Researcher: The target is a DUF4198 domain-containing protein from Thermoplasmata, possibly just one domain of it, and the design is a 75-residue minibinder.

Target sequence: MSIRQAQLDEETERSYSRQAYGHEMWLDSVGKEDGMFYVYGLYGHKMLPDKPMPTDYANPLVYDDNGRAPNPEREIVRKPSGWKFTFEDKGADVYTFYIDSNSVWVTNDEGWHRGGKRDYSKVNFSSAYNMVAKRIISRDGKNPGSVMHAALEVMPEAATLKVGSDATMGIFYEGKPLANAKCIIFNRGWQDLLMTKSGADGKVTFKVDQPGDYIVIAKYTDTTKSVSDEFDETSFTTALTIGAE

Starting binder: MLDLENITSEEAYFLGYELKRKIRKGEIEELKGFKPRFENARLKPDYIYFRFSQGDKQIEVKLYKDDKSLEIEIY

Structure prediction before any mutation:
Amino acid sequence: MSIRQAQLDEETERSYSRQAYGHEMWLDSVGKEDGMFYVYGLYGHKMLPDKPMPTDYANPLVYDDNGRAPNPEREIVRKPSGWKFTFEDKGADVYTFYIDSNSVWVTNDEGWHRGGKRDYSKVNFSSAYNMVAKRIISRDGKNPGSVMHAALEVMPEAATLKVGSDATMGIFYEGKPLANAKCIIFNRGWQDLLMTKSGADGKVTFKVDQPGDYIVIAKYTDTTKSVSDEFDETSFTTALTIGAE
Amino acid sequence: MLDLENITSEEAYFLGYELKRKIRKGEIEELKGFKPRFENARLKPDYIYFRFSQGDKQIEVKLYKDDKSLEIEIY
């Protein structure tokens, strides 16, 4: 990837490497107090939070039965290290909560830089990065809703997984099943990531052998998603976090 | 062309870069002469927020979804 990987300074490396080296965002620890839902937005790897995601990545969106709801309130928190998002429960059957974040990065002989090709000289690589985290809050625990906001989506068959059963996820790009998509699945009770690919029908299946949250990640790079003189492709990463009982 | 009512965050970010190009080409009257960086876009229920910068100036643009009008503030 980078021509000058070793030349990133530590502060720049910290920011870029989290994104570029496979950090994911996820939505954790859904709760409710005094009529307000809360959800934690975390950033790290293998569901182990590092530092809070940068402020401009912490871009929460909520959809309910009637469409787009008001954006949640957000604040940085220390335990867990991340962001706490809050929004009012207005009685909807399903809330679909997203963090949907975007950035553009380029490389040149001086390393990684945030911005488009027009902002820098001698650019040799450029990409937009779309990073999504999703969590479904379902009143009956069964209805996963049907909202697809993000370009790359992981769609479960139920809002809650059942320990002892298989779970099947649909991987969609721009509303259509996406075959052969790289998928990464993890539960904190597992030693290693499950790395697999969606089938010809866009589906991935895994055994639900632990309770608690599973993160289901899909990735896709679209070389047709570009803006002239700014970036030449878009890399998509989406992460559904879904509980098992 | 884009459905602003159903726009995704990724599509809004694309639009921010298209706005950057228009500003730099002088196609937005209130912003002629600027050659800014695009900093961020955020989806709101009734508009899309964009922030650009040039030196110490901040340029905030709201694109209203219903009539596609622009509201521009320079700080």

Where is the site?

Modeller: It spans target strands and loops. The binder's first helix lies by the target's Asn102 to Val104 stretch and the Val227 loop, while its first strand runs past Arg114 toward Arg68. Residues named here below 56 are the binder's, and the rest are the target's. All structures and binding outcomes come from computation, not experiment.

Researcher: Does Glu10 to Leu, in the first helix, push affinity up or down?

Modeller: Up, in the prediction. Glu10 lies against the target's Asn130 and Phe236 and pairs with Lys225. Leucine gives up that salt bridge but keeps the packing, and a nonpolar side chain probably suits the aromatic neighbour better. This mutant becomes the baseline.

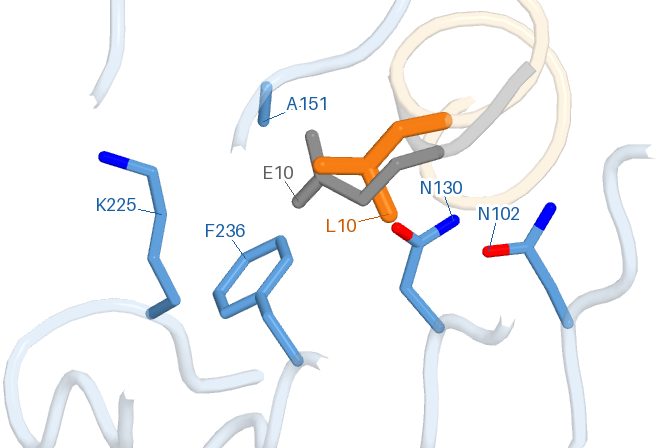
Glu10 to Leu, with the old side chain gray, the new one orange, and target Asn130, Lys225 and Phe236 blue. Throughout, dashed lines are the polar contacts of just the one model drawn; the description keeps to bonds found in a majority of the models.

Researcher: Does the binder attach better with Tyr17 to Ala, Arg37 to Lys, Asn40 to Met and Pro45 to Ser?

Modeller: No, it is predicted to attach far less well. Tyr17 spans the target's Val104, Val227, Glu230 and Phe231, whereas alanine reaches only Val227. Lys37 lacks arginine's hydrogen bonds to Arg114 and Tyr120, Ser45 hardly reaches Arg68, and Met40 settles against Asp56. Losing the ring is a plausible cause, though not isolated.

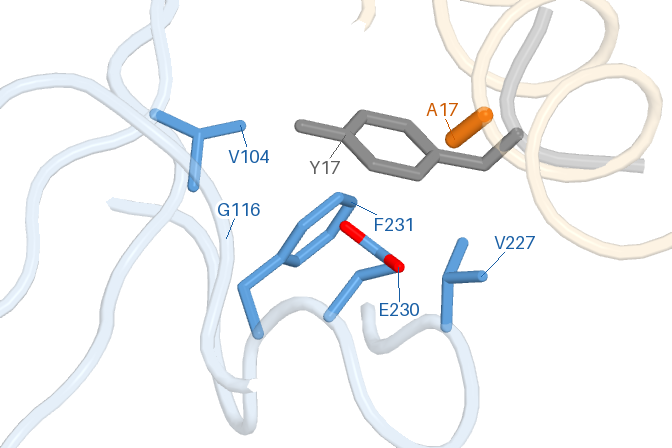
Tyr17 to Ala, with target Val104, Val227, Glu230 and Phe231.

Researcher: Is the target bound less tightly after Tyr13 to Phe, Arg42 to Gln, Lys44 to Tyr and Pro45 to Glu?

Modeller: No, more tightly, as modelled. Phe13 keeps the packing on target residues 102 to 104 without tyrosine's hydrogen bond. Gln42 rests on Asn59 and removes a positive charge near Arg74. In the binder's loop, Tyr44 retains the backbone bond to Arg68, and Glu45 meets Pro70 and bonds to Asn71's backbone. No single substitution can take the credit, and all four enter the baseline.

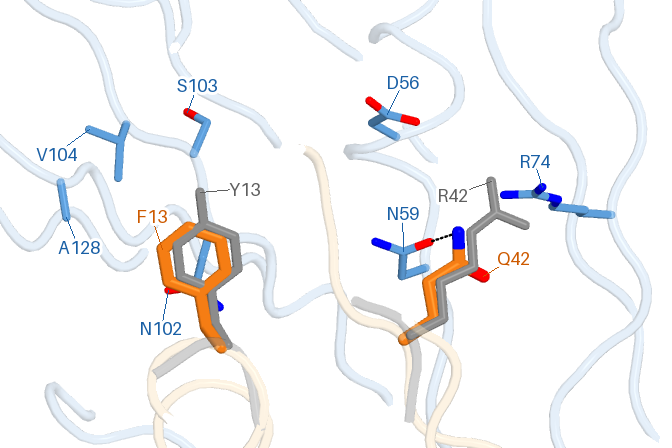
Tyr13 to Phe and Arg42 to Gln, with target Asn59, Arg74, Asn102 and Val104.

Researcher: Does Phe13 to Arg strengthen or weaken the complex?

Modeller: It weakens the predicted complex greatly. Arginine touches the target's Asn102 but leaves Ser103 and Val104, and its charge finds no partner.

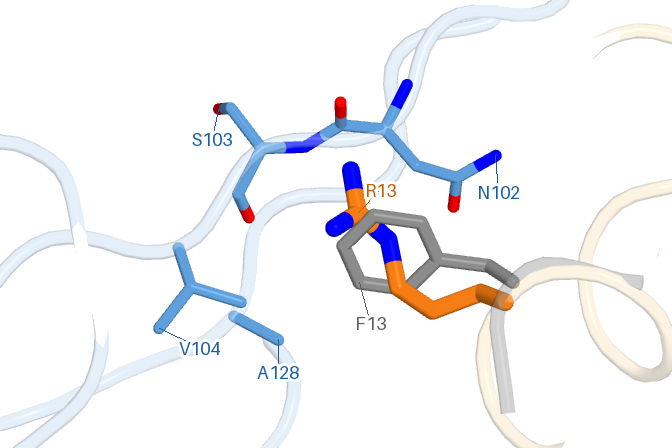
Phe13 to Arg, with target Asn102, Ser103 and Val104.

Researcher: Does Phe13 to Ala improve or worsen binding?

Modeller: Neither; it looks neutral in the model, and Phe13 stays. Alanine also keeps only Asn102, so lost packing alone cannot explain arginine's result. An unpaired charge in a confined space is the likelier problem.

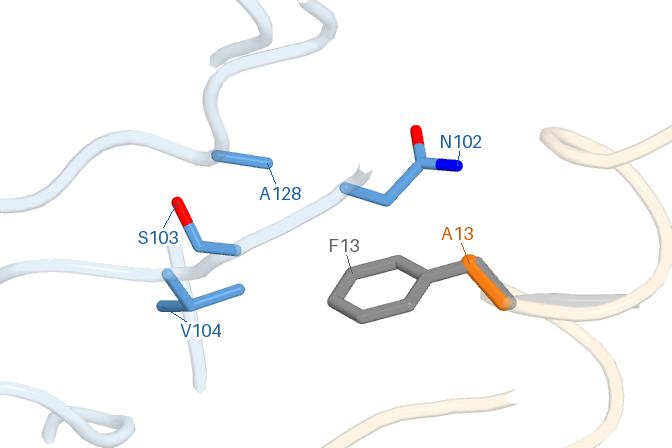
Phe13 to Ala, with target Asn102, Ser103 and Val104.

Researcher: Which way does affinity move with Phe13 to Ile, Glu39 to Tyr, Leu43 to Ala and Arg51 to Val?

Modeller: Sharply down in the prediction, with no reliable placement of the binder. In the baseline, Glu39 and Arg51, on binder strands, form salt bridges with the target's Arg114 and Asp56 respectively, and Leu43 rests on Leu61. Without a trustworthy structure, I cannot say which change matters.

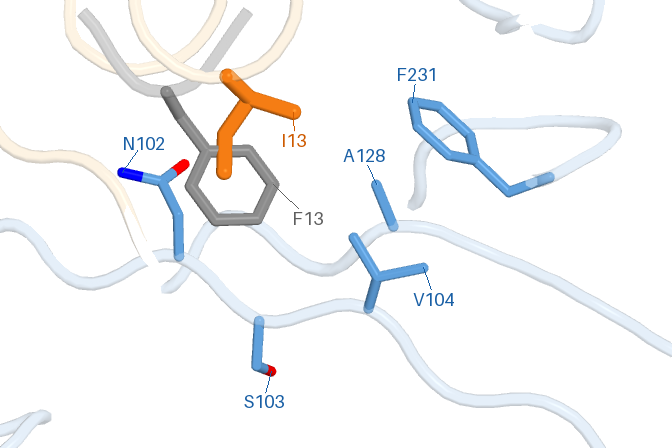
Phe13 to Ile, with target Asn102, Val104 and Phe231.

Researcher: Is attachment better after Tyr17 to Val, Phe38 to Tyr, Gln42 to Glu and Glu45 to Pro?

Modeller: No, the model has it attaching less well. Val17 keeps the target's Val227 and Glu230 but loses Val104 and Phe231. Glu42 gains a salt bridge with Arg74, Pro45 shifts to Arg68, and position 38 makes no lasting contact either way. Shrinking Tyr17 is again a suspect.

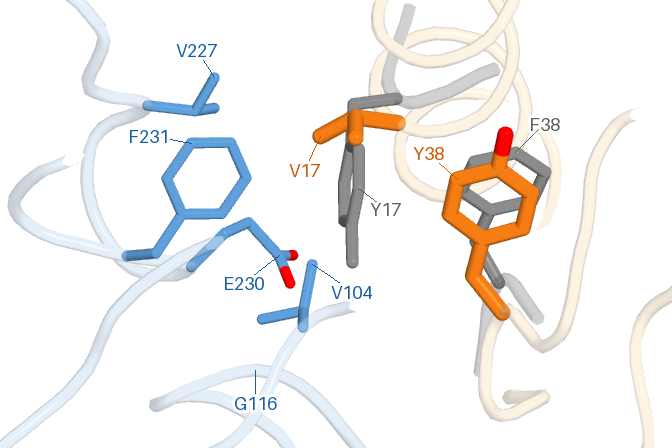
Tyr17 to Val and Phe38 to Tyr, with target Val104, Val227 and Phe231.

Researcher: Does the hold loosen with Phe13 to His, Lys20 to Asp, Tyr44 to Gln and Glu45 to Tyr?

Modeller: Yes, the predicted hold is looser. Lys20, on the helix, pairs with the target's Asp119 and Glu230. Aspartate pairs with Arg118 instead but puts a negative charge beside Glu230. His13 keeps only Asn102. Gln44 adds a bond to Asn71 and Tyr45 lies along residues 68 to 70, apparently without compensating.

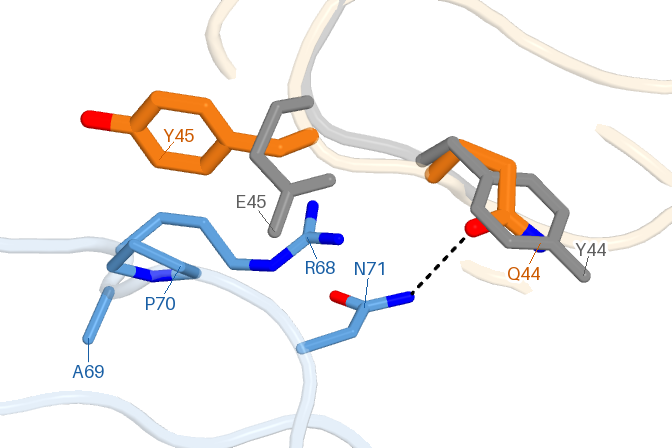
Glu45 to Tyr and Tyr44 to Gln, with target Arg68, Ala69, Pro70 and Asn71.

Researcher: Is the complex stronger or weaker with Leu10 to Gln, Phe13 to Leu, Phe14 to Met and Glu39 to Asp?

Modeller: Much weaker, by prediction. Phe14, also on the helix, covers the target's Lys225, Val227 and Phe231, but methionine keeps only Val227. The shorter Asp39 loses the Arg114 salt bridge. Gln10 puts a polar group against Phe236, and Leu13 trades Ser103 for Phe231. Any of these could contribute.

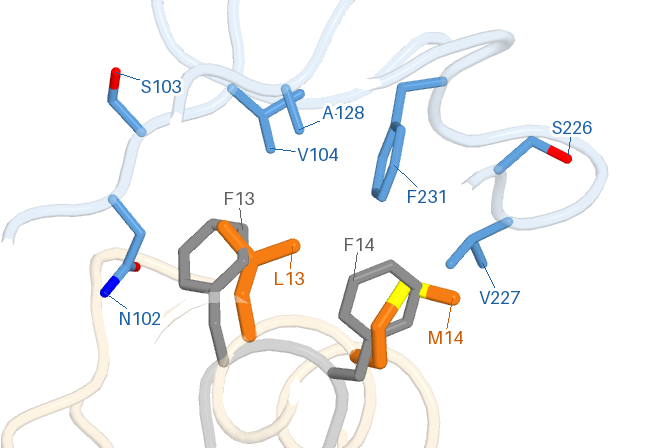
Phe13 to Leu and Phe14 to Met, with target Val104, Val227 and Phe231.

Researcher: Does Phe13 to Glu help or hurt binding?

Modeller: It hurts computed binding badly. Glutamate retains only the target's Asn102, and the binder's Glu39 loses its salt bridge. With alanine tolerated, this position seems to reject charge of either sign.

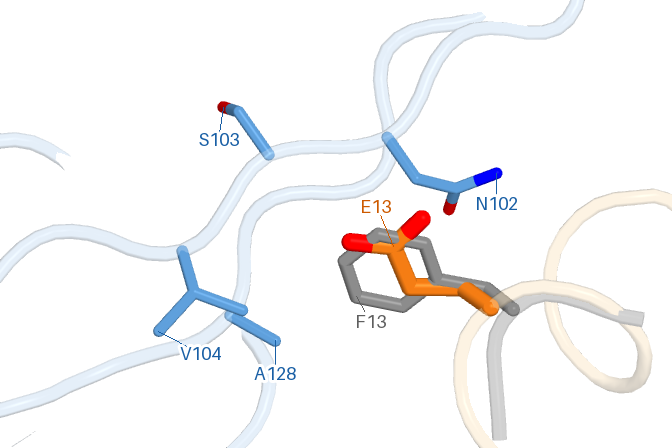
Phe13 to Glu, with target Asn102, Ser103 and Val104.

Researcher: Do Ser9 to Lys, Arg24 to His, Gln42 to Leu and Tyr44 to Phe raise or lower affinity?

Modeller: Neither, the prediction suggests, so the baseline stands. Lys9 exchanges serine's bonds to the target's His149 for one to Asp100's backbone. His24 stays against Arg118 without the like-charge pairing, Leu42 rests on Asn59, and Phe44 keeps the backbone bond. Gains and losses may cancel.

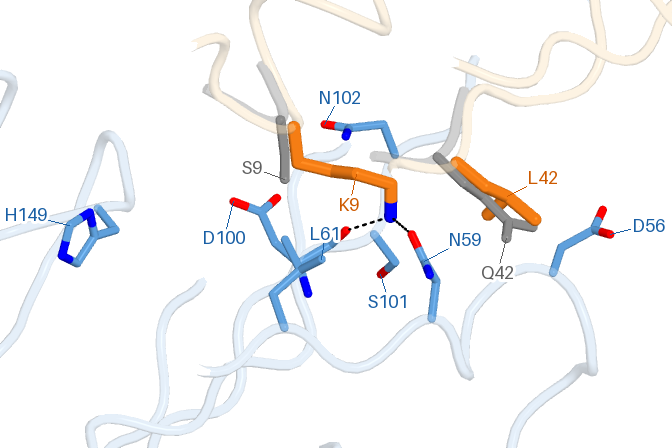
Ser9 to Lys and Gln42 to Leu, with target Asn59, Asp100 and His149.

Researcher: Does the binder attach better with Gln42 to Leu alone?

Modeller: No, about as before in the model. Leucine only grazes target residues 56 to 59, so glutamine's contact with Asn59 seems dispensable. Glu39's salt bridge disappears here too, so its loss need not be costly.

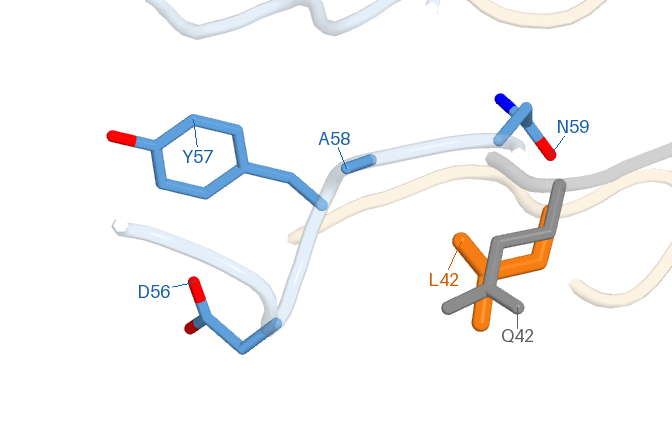
Gln42 to Leu, with target Asp56, Tyr57, Ala58 and Asn59.

Researcher: Is the target held less tightly after Glu45 to Arg?

Modeller: No, about equally tightly, as computed. Arginine keeps the target's Pro70 and drops the bond to Asn71. Tolerating a charge reversal suggests that this loop position does not depend on charge.

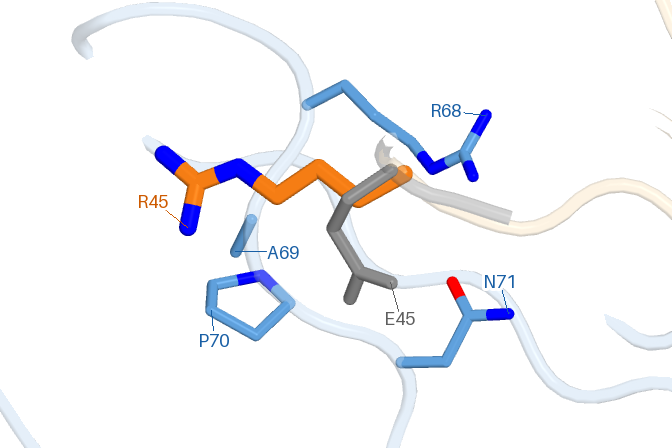
Glu45 to Arg, with target Arg68, Pro70 and Asn71.

Researcher: Do Phe13 to Leu, Lys20 to Arg, Gln42 to Ile and Tyr44 to Lys strengthen or weaken the complex?

Modeller: They weaken the modelled complex greatly. Arg20 keeps lysine's salt bridges but brings its charge near the target's Arg118. Lys44 loses the backbone bond to Arg68, while Ile42 still meets Asn59. Leu13 again reaches Phe231, and the binder's Ser9 moves from His149 toward Asn102. The causes cannot be separated.

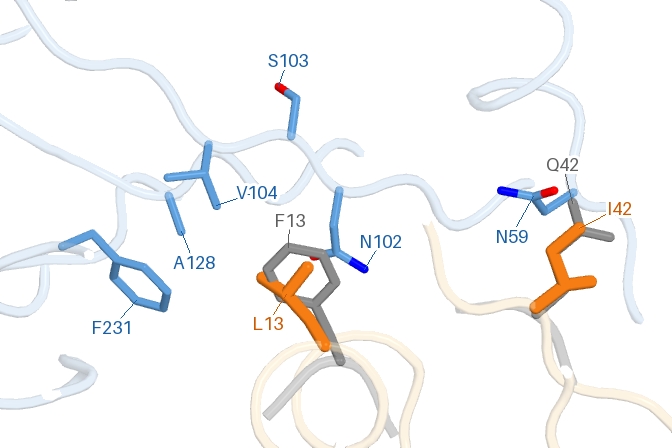
Phe13 to Leu and Gln42 to Ile, with target Asn59, Asn102, Val104 and Phe231.

Researcher: Does Glu45 to Gln improve or worsen binding?

Modeller: Neither, in the prediction. Glutamine leaves the target's Pro70 and Asn71 and bonds to Arg68's backbone, so this position seems to have interchangeable options. Glu45 stays.

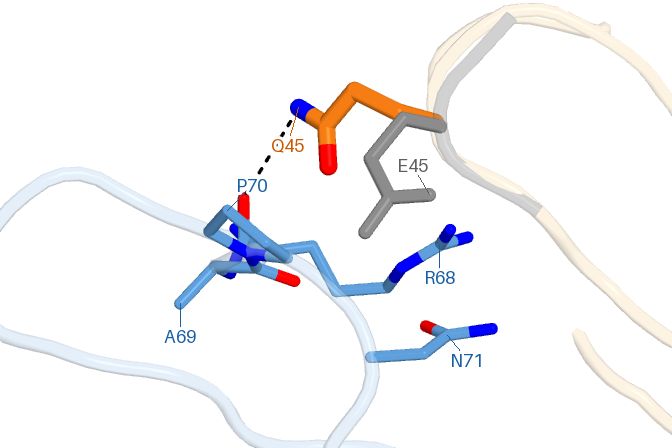
Glu45 to Gln, with target Arg68, Pro70 and Asn71.

Researcher: Does affinity rise or fall with Phe13 to Leu, Phe14 to Arg, Glu45 to Pro and Gln54 to Glu?

Modeller: Predicted affinity falls. Arg14 keeps the target's Val227 and bonds to Ser226's backbone but leaves Lys225 and Phe231. Leu13 touches Phe231, Pro45 moves to Arg68, and position 54 has no persistent contact. The binder's Ser9 again lets go of His149.

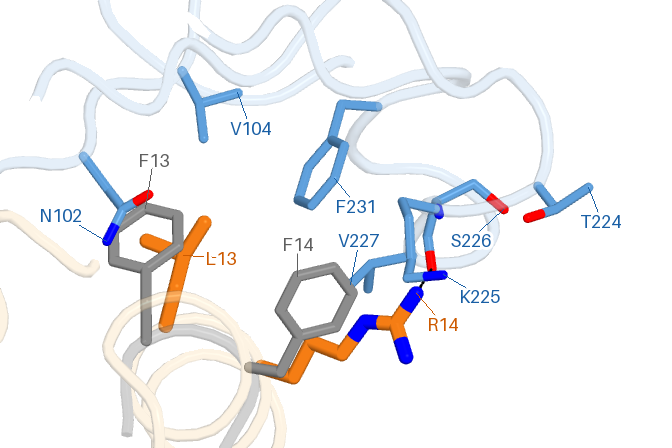
Phe13 to Leu and Phe14 to Arg, with target Val104, Ser226, Val227 and Phe231.

Researcher: Does the binder attach better with only Phe14 to Arg?

Modeller: No, it is expected to attach less well. Arginine makes the same exchange, and the binder's Tyr17 also loses Val227. A hydrogen bond apparently cannot replace the ring's nonpolar packing, and this substitution could explain much of the previous mutant's decline.

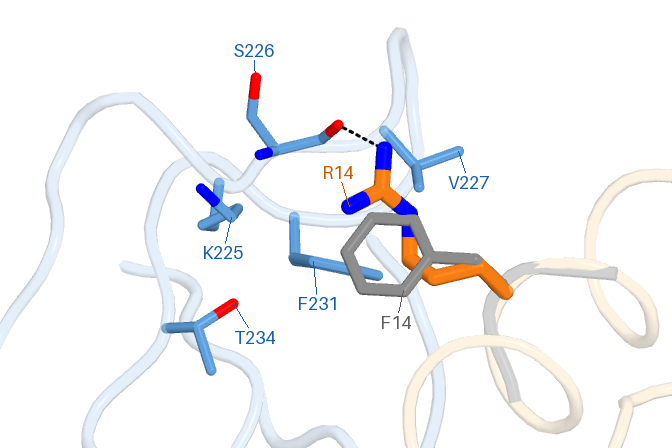
Phe14 to Arg, with target Lys225, Ser226, Val227 and Phe231.

Researcher: Which design is best overall?

Modeller: The baseline carrying Leu10, Phe13, Gln42, Tyr44 and Glu45. It is predicted to bind far better than the start, with a confidently modelled interface.

Final binder: MLDLENITSLEAFFLGYELKRKIRKGEIEELKGFKPRFENAQLYEDYIYFRFSQGDKQIEVKLYKDDKSLEIEIY

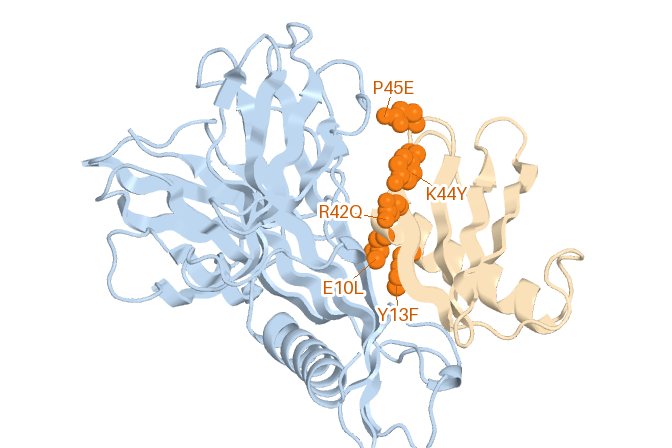
The final complex, with the target pale blue, the binder pale orange, and side chains that differ from the start as orange spheres.

Researcher: What does this target want from a binder?

Modeller: The predictions favor a largely nonpolar helix face, with leucine at 10 against the target's Phe236 and phenylalanine at 14 against Val227 and Phe231. At 13, phenylalanine or alanine serves, while arginine and glutamate are strongly disfavored. Arginine is also best avoided at 14.

On evidence from combined substitutions only, they favor keeping a large ring at 17, Lys20 by the target's Asp119 and Glu230, and the strand contacts of Arg37, Glu39, Leu43 and Arg51. There is more freedom at 42, which accepts glutamine or leucine, and at 45, which accepts glutamate, glutamine or arginine.